Scientist: The surface our antibody Fv covers is a patch of strands and loops, mixing hydrophobic and charged side chains, on a TNase-like domain-containing protein from a candidate division Zixibacteria bacterium.

The target is: MEKTFENVALVLDAQTFVADTDYGVIRLDKVMRPEHYNLDDGKLKRKLCKLIEGRKVEVNTIDTDRIGRRIAHVTVDGMSVNEIMRREIIRLYGCDNQKVIDN

The starting design is: VH: DVKLQESGGGLVQPGGSLKLSCAASGFTISDYNMSWVRQTPEKRLEWVAYISYIRGNAYYPDTVKGRFTISRDNAKNTLYLQMNSLKEDTAMYYCARGPKGPGRNGTMEVWGAGTTVTVSS VL: DIQMTQSPSSLSASLGGKVTITCKASQDLHKLLAWYQHKPGKGPRLLIHYSNKLQPGIPSRFSGSGSGRDYSFSISNLEPEDIATYYCLQYYSELTFGGGTKLEIK

In silico complex, binder last:
Amino acid sequence: MEKTFENVALVLDAQTFVADTDYGVIRLDKVMRPEHYNLDDGKLKRKLCKLIEGRKVEVNTIDTDRIGRRIAHVTVDGMSVNEIMRREIIRLYGCDNQKVIDN
Amino acid sequence: DVKLQESGGGLVQPGGSLKLSCAASGFTISDYNMSWVRQTPEKRLEWVAYISYIRGNAYYPDTVKGRFTISRDNAKNTLYLQMNSLKEDTAMYYCARGPKGPGRNGTMEVWGAGTTVTVSS
Amino acid sequence: DIQMTQSPSSLSASLGGKVTITCKASQDLHKLLAWYQHKPGKGPRLLIHYSNKLQPGIPSRFSGSGSGRDYSFSISNLEPEDIATYYCLQYYSELTFGGGTKLEIK
């Protein structure tokens, strides 16, 4: 596991953003992909934007996906971004996103 | 100097097997995401295998999944591609190194010169 | 699957000139696009990542631009060593190479 501090350059979707340091892509660990479950991506993307856009986040990289995107636990101001997004998905859609969908 | 050197290519019959090697020098292979990419006779470039630096997870496109296996031997600083049940797999095979650690996703910064695999009856 | 259309498939230009190559994607790549140079007998060489970020050691006469679905790559002040085939790579979803552009200098 590797811990870095990244400025958030761009939020791509409800679980994915681009870091400003090297323009690498970071995926939130254990957050459902909305398109996989036909969820409304716009509300979730806006939620993530409000949490991290233009801010410095702590990134604890635990793996990479099949195209080398970092899979991470992400923290802002001592708060788990991953947990906040999981709770928001449950609040909006009543589903448990702990299923292995972010492989 | 940083270098990748592929070997093990050759002529093989349909249904056969072949194991490619990629010797790395000038860097520690386990610090990097590593890939195999092939160039077909039609000059298309296609990704065929990927191994993650952080957990060693392996990934494949559907065209080779179940037939190809990427692996590494950290003691020998060498990457491998085991290819089984060969069919429409004629190509020049390159091994490629991604960025160190949590670098840019999907890009490949260091490449070998390639080894040719020909599947012919 | 993201489809990549690279144009032109071949190109001829004079020494000292400028050439431009394009890649169009079937969907927004969010600038997650790279450019590679490939010479016979060698492996590909990464020139540009994130649409316009030049790799260390690559001359500034190489440049990239674009966003969304439309991306361009240019070489100015063409030199003999620029004879090669050039490929774009999208790395937003899966990995898809463009079909390639063979550059010749006359």
């Amino acid at each position: 596991m590797e811990k870095t501090f990244e400025n958030v350059a761009l939020v791509l979707d409800a679980q994915t953003f681009v870091a400003d340091t090297d323009y690498g892509v970071i995926r939130l660990d254990k957050v459902m992909r909305p398109e996989h479950y036909n969820l409304d991506d716009g509300k979730l993307k806006r939620k993530l934007c409000k949490l991290i856009e233009g801010r410095k986040v702590e990134v604890n990289t635990i793996d990479t996906d099949r195209i080398g995107r970092r899979i991470a636990h992400v923290t802002v101001d001592g708060m788990s971004v991953n947990e906040i997004m999981r709770r928001e998905i449950i609040r909006l859609y009543g589903c448990d996103n702990q299923k292995v969908i972010d492989n | 100097d940083v270098k990748l050197q592929e070997s093990g290519g050759g002529l093989v019959q349909p249904g056969g097997s072949l194991k490619l090697s990629c010797a790395a020098s000038g860097f520690t292979i386990s610090d990097y995401n590593m890939s195999w990419v092939r160039q077909t006779p039609e000059k298309r470039l296609e990704w065929v295998a990927y191994i993650s630096y952080i957990r060693g997870n392996a990934y494949y496109p559907d065209t080779v999944k179940g037939r190809f296996t990427i692996s590494r031997d950290n003691a020998k600083n060498t990457l491998y591609l085991q290819m089984n049940s060969l069919k429409e797999d004629t190509a020049m095979y390159y091994c490629a190194r991604g960025p160190k650690g949590p670098g840019r996703n999907g890009t490949m910064e260091v490449w070998g010169a390639g080894t040719t695999v020909t599947v012919s009856s | 699957d993201i489809q990549m259309t690279q144009s032109p498939s071949s190109l001829s230009a004079s020494l000292g000139g400028k050439v431009t190559i394009t890649c169009k994607a079937s969907q927004d790549l969010h600038k997650l696009l790279a450019w590679y140079q490939h010479k016979p007998g060698k492996g590909p060489r990464l020139l540009i990542h994130y649409s316009n970020k030049l790799q260390p050691g690559i001359p500034s006469r190489f440049s990239g631009s674009g966003s969304g679905r439309d991306y361009s790559f240019s070489i100015s002040n063409l030199e003999p060593e620029d004879i090669a085939t050039y490929y774009c790579l999208q790395y937003y979803s899966e990995l898809t190479f463009g079909g390639g552009t063979k550059l010749e200098i006359k």

Colleague: All structures and verdicts on binding here come from prediction, not measurement. Numbering is sequential along each chain. Binder residues carry VH or VL, and the rest are the target's. Each variant is compared with the template, the best design so far.

Scientist: What does VL H30M/L32V/Y50M do?

Colleague: It is predicted to bind far more weakly. The original side chains cover target L12, V25, and V18 with Y23, respectively. The variant has no reliable pose, so disruption of this hydrophobic patch is only an inference.

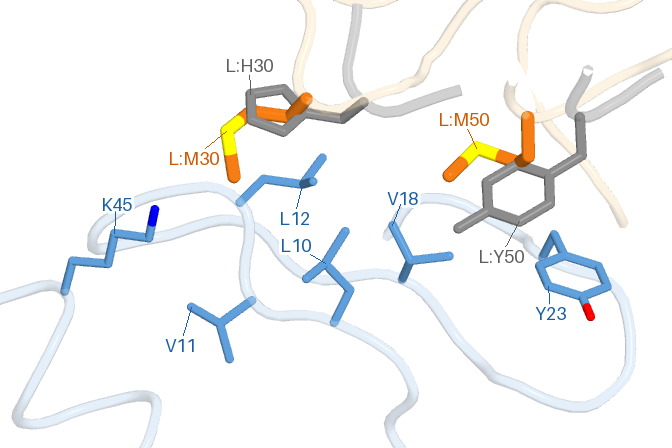
VL Y50M and H30M near target L12, V18 and Y23, with old side chains gray, new ones orange and target residues blue. Each close-up shows one of several predicted models, with close polar atoms joined by dashes; only those that persist from model to model count as bonds in the text.

Scientist: And VH I54L/R55G?

Colleague: Predicted binding is about the same. Leucine, like isoleucine, rests against target T61, I62 and D63. Glycine gives up arginine's contact with D63.

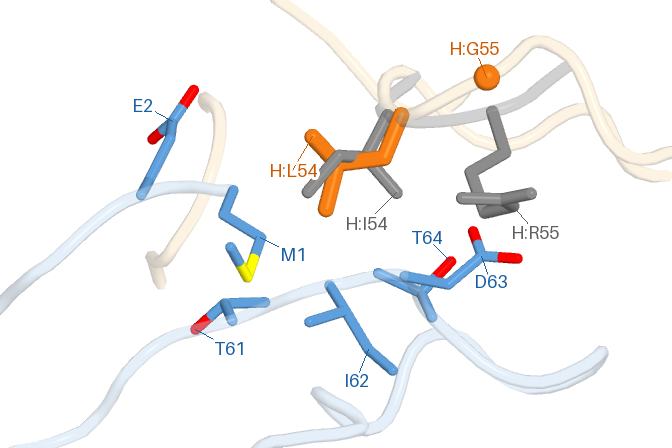
VH I54L/R55G beside target T61, I62 and D63.

Scientist: How about VH N57D with VL L32F?

Colleague: The predicted effect is strongly negative, and the pose is uncertain. Aspartate may repel target D63, which asparagine hydrogen-bonds, or phenylalanine may crowd leucine's site on V25.

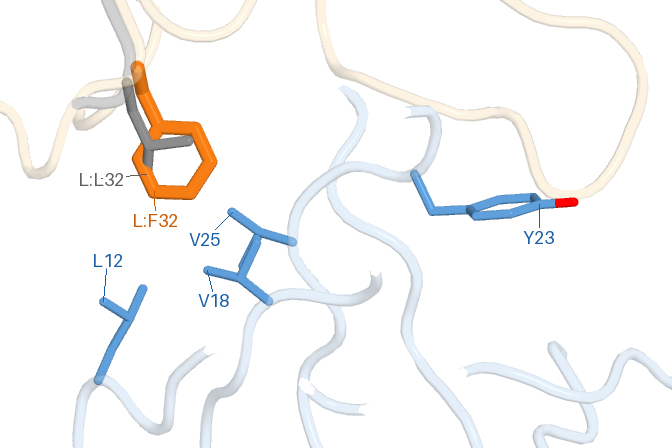
VL L32F near target L12, V18, Y23 and V25.

Scientist: What about VH N57A?

Colleague: Expected affinity hardly changes. The hydrogen bond to target D63 disappears, so it seems dispensable here.

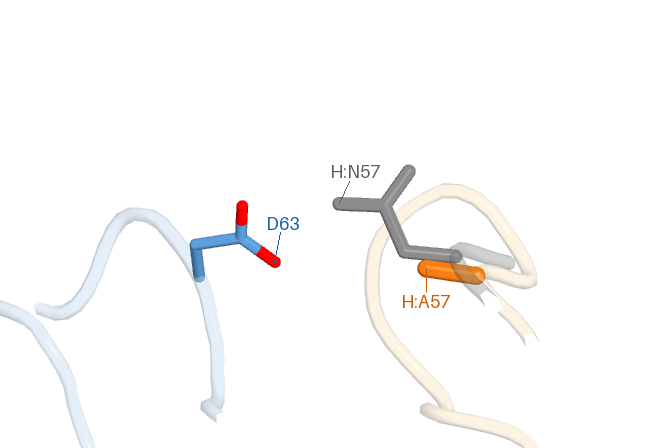
VH N57A beside target D63.

Scientist: And VH G106Y with VL L95F?

Colleague: That is a poorer predicted binder. Glycine's backbone bonds to target I67, whereas tyrosine lies across G24, V25 and G68 through R70, bonding to R70. It may displace VH N105, which loses its bond to V25 and contacts with G68 and R69. VL F95 retains leucine's contact with I67.

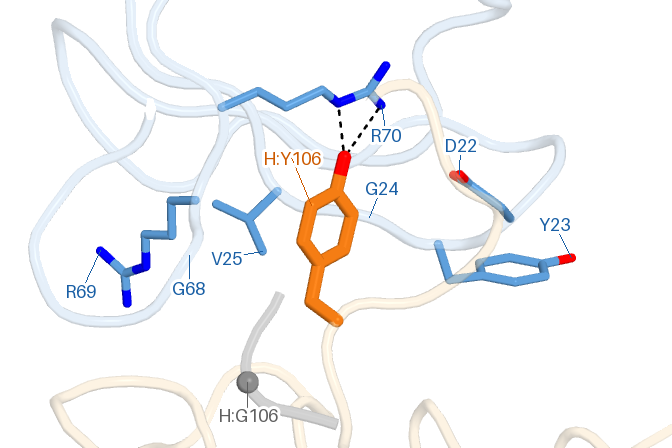
VH G106Y near target V25 and R70, with the old binder laid onto the new pose.

Scientist: What follows from VH G103L/N105Y with VL Y50F?

Colleague: The predicted effect is roughly neutral. VH L103 stays peripheral, and VH Y105 keeps only target G68, dropping V25 and R69. VL F50 still covers V18 and Y23 without the hydroxyl.

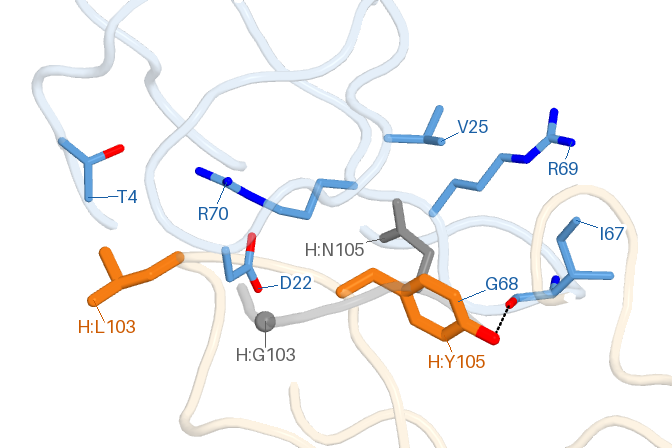
VH G103L/N105Y near target D22, V25 and G68.

Scientist: And VH P102G/R104Y?

Colleague: The pair is expected to enhance affinity and enters the template. Proline's contact with target R70 and arginine's with D22 both fade to glancing ones, so the contacts don't explain the gain.

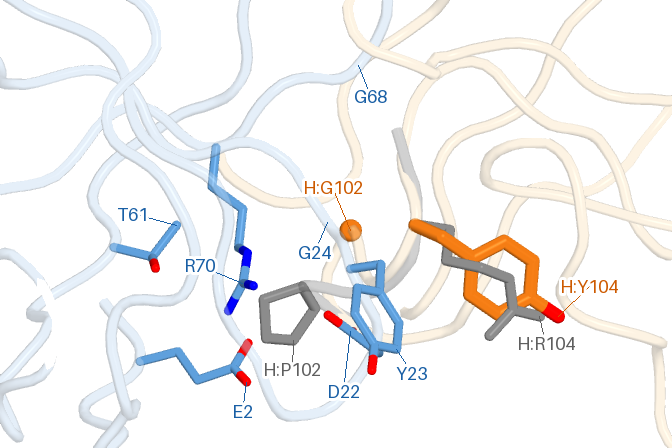
VH P102G/R104Y near target D22, Y23 and R70.

Scientist: How does VH S52R/Y104G fare?

Colleague: It is predicted to diminish binding greatly. Serine only grazes target D63 and T64, while arginine forms a salt bridge and a hydrogen bond there. However, VH R55 and N57 lose D63, and VH Y59 loses D65, suggesting crowding. VH position 104 stays marginal in contact, but its mutation may contribute.

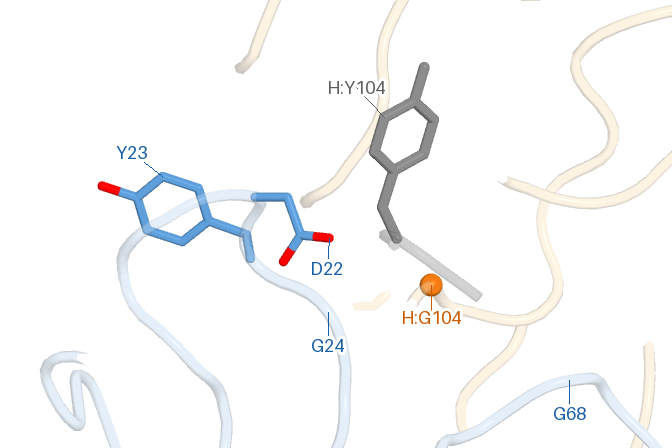
VH Y104G near target D22, Y23 and G24.

Scientist: What about VH S52H/I54Y with VL Y91F?

Colleague: This is a much poorer predicted binder, with no dependable pose. Of the original residues, only VH I54 sits firmly on the target, along T61 to D63. Two rings may be too bulky for that loop.

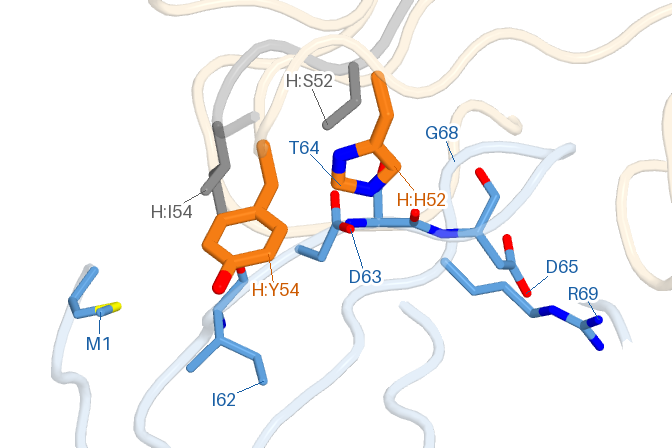
VH S52H/I54Y near target I62, D63 and T64, with the variant laid onto the earlier design's pose.

Scientist: And VH R55G alone?

Colleague: Predicted affinity holds about level. Arginine's bond to the target I62 backbone and its packing against D63 appear expendable. The template stays.

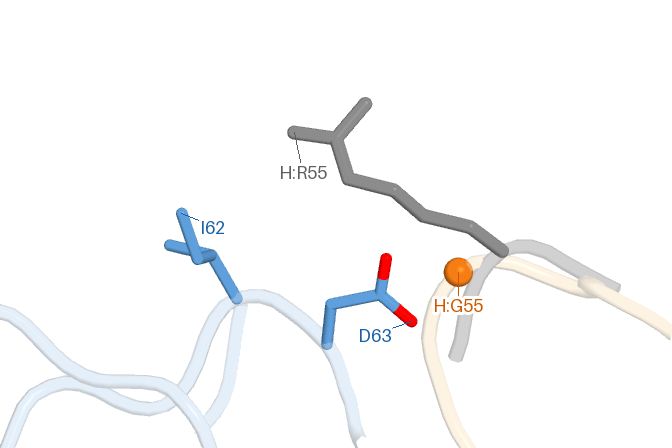
VH R55G beside target I62 and D63.

Scientist: What does VH S52N do?

Colleague: It is predicted to boost binding and is carried forward. Where serine just brushes target D63 and T64, asparagine hydrogen-bonds to both and nestles against T64. Its amide probably supplies enough reach without disturbing its neighbours.

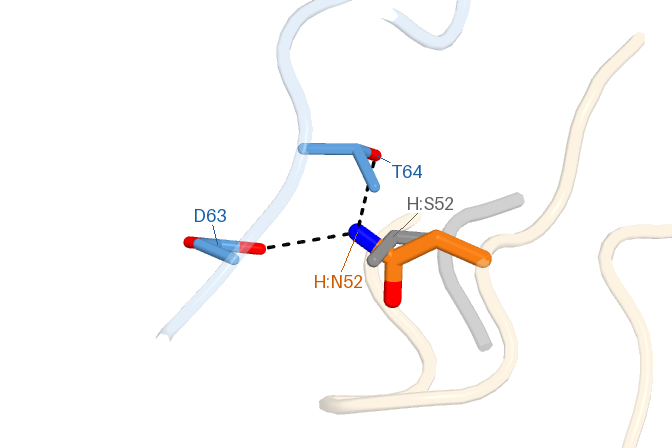
VH S52N beside target D63 and T64.

Scientist: And VH Y53N with VL L32Q?

Colleague: Together they are expected to reduce affinity sharply. Asparagine loses tyrosine's hydrogen bond and packing with target E2. Glutamine still meets V25, though its polarity may suit that spot less than leucine does. Bonds from VH N105 to V25 and VH G106 to I67 also vanish.

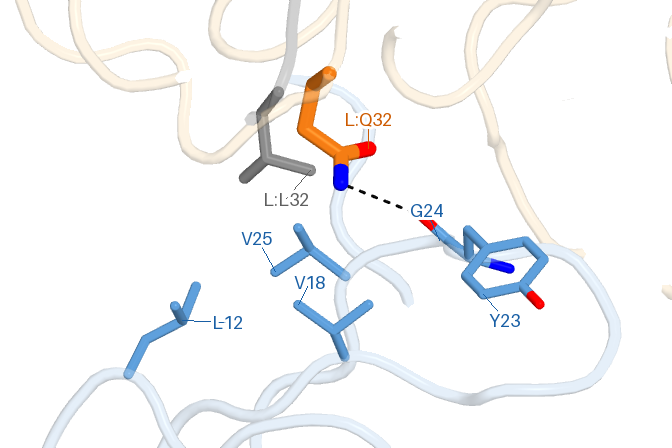
VL L32Q near target V18, Y23 and V25.

Scientist: How about VH Y59L/G102P?

Colleague: The variant is predicted to bind much more weakly. Leucine keeps target R66 but loses tyrosine's contact with D65 and bond to the T64 backbone. Proline, replacing a loosely engaged glycine, reaches T4 and bonds to R70 through its backbone. Elsewhere, VH Y50 and Y60 lose contacts with R66, suggesting a loosened hold on that loop.

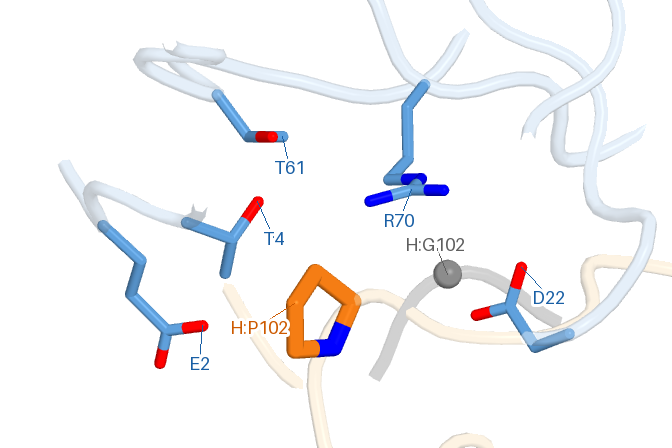
VH G102P near target T4 and R70.

Scientist: And VH I54K?

Colleague: The predicted effect is negative. Isoleucine spans target M1, T61, I62 and D63, while lysine keeps only D63, and VH R55 and N57 each lose a hydrogen bond. Hydrophobic coverage apparently matters more here than a complementary charge.

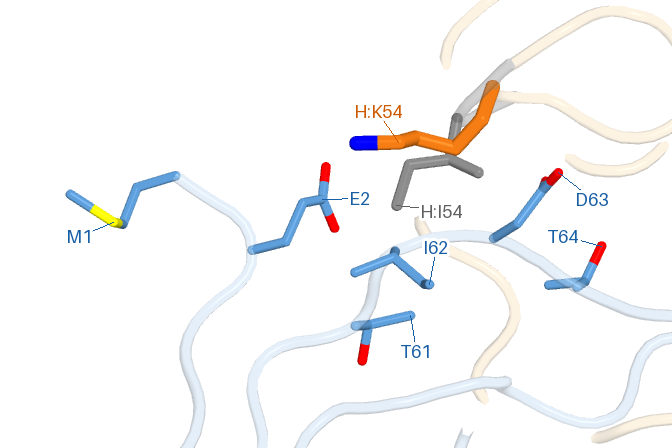
VH I54K near target M1, T61, I62 and D63.

Scientist: What about VH Y50F/Y104N with VL H30Y?

Colleague: It is predicted to bind more tightly and becomes the template. VH F50 gives up a hydrogen bond to target T64 but stays against R66 and G68. VH N104 bonds to D22 through its backbone, where tyrosine has no lasting contact. VL Y30 covers L12 as histidine does. No single mutation can take the credit.

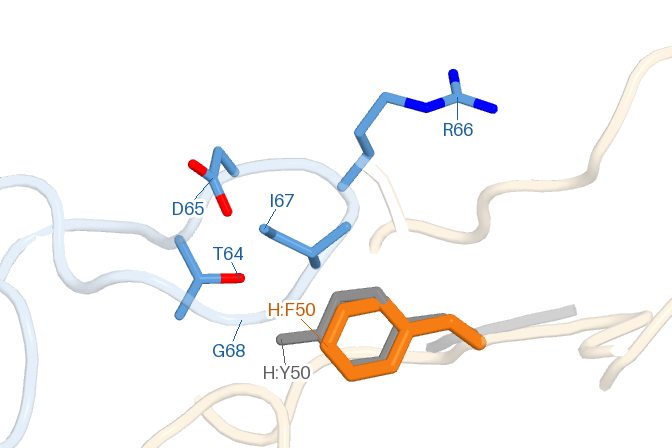
VH Y50F near target T64, R66 and G68.

Scientist: Which design is best overall?

Colleague: That one, a far better predicted binder than the start. It carries VH Y50F/S52N/P102G/R104N and VL H30Y.

Its sequence is: VH: DVKLQESGGGLVQPGGSLKLSCAASGFTISDYNMSWVRQTPEKRLEWVAFINYIRGNAYYPDTVKGRFTISRDNAKNTLYLQMNSLKEDTAMYYCARGPKGGGNNGTMEVWGAGTTVTVSS VL: DIQMTQSPSSLSASLGGKVTITCKASQDLYKLLAWYQHKPGKGPRLLIHYSNKLQPGIPSRFSGSGSGRDYSFSISNLEPEDIATYYCLQYYSELTFGGGTKLEIK

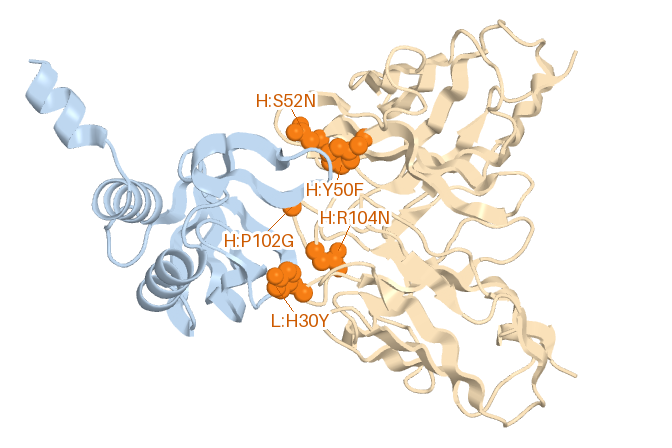
The final complex, target pale blue and binder pale orange, with side chains that differ from the start as orange spheres.

Scientist: So what does this target want?

Colleague: Along target T61 to G68, the predictions favor a compact hydrogen-bonding amide at VH 52, a branched hydrophobic residue at VH 54, and aromatic rings at VH 50 and 59, with VH Y53 reaching E2. Over target L12, V18, Y23 and V25, they favor rings at VL 30 and 50 and leucine at VL 32. The best design also pairs VL E94 with R66 and VL L95 with I67, and has VH G102 and N104. The side-chain contacts of VH 55 and 57 seem optional.

The predictions argue against lysine at VH 54. Less certainly, because those mutations come in combinations, they disfavor bulk at VH 52 or 106, an acid facing target D63, and removing the rings at VH 53 or 59.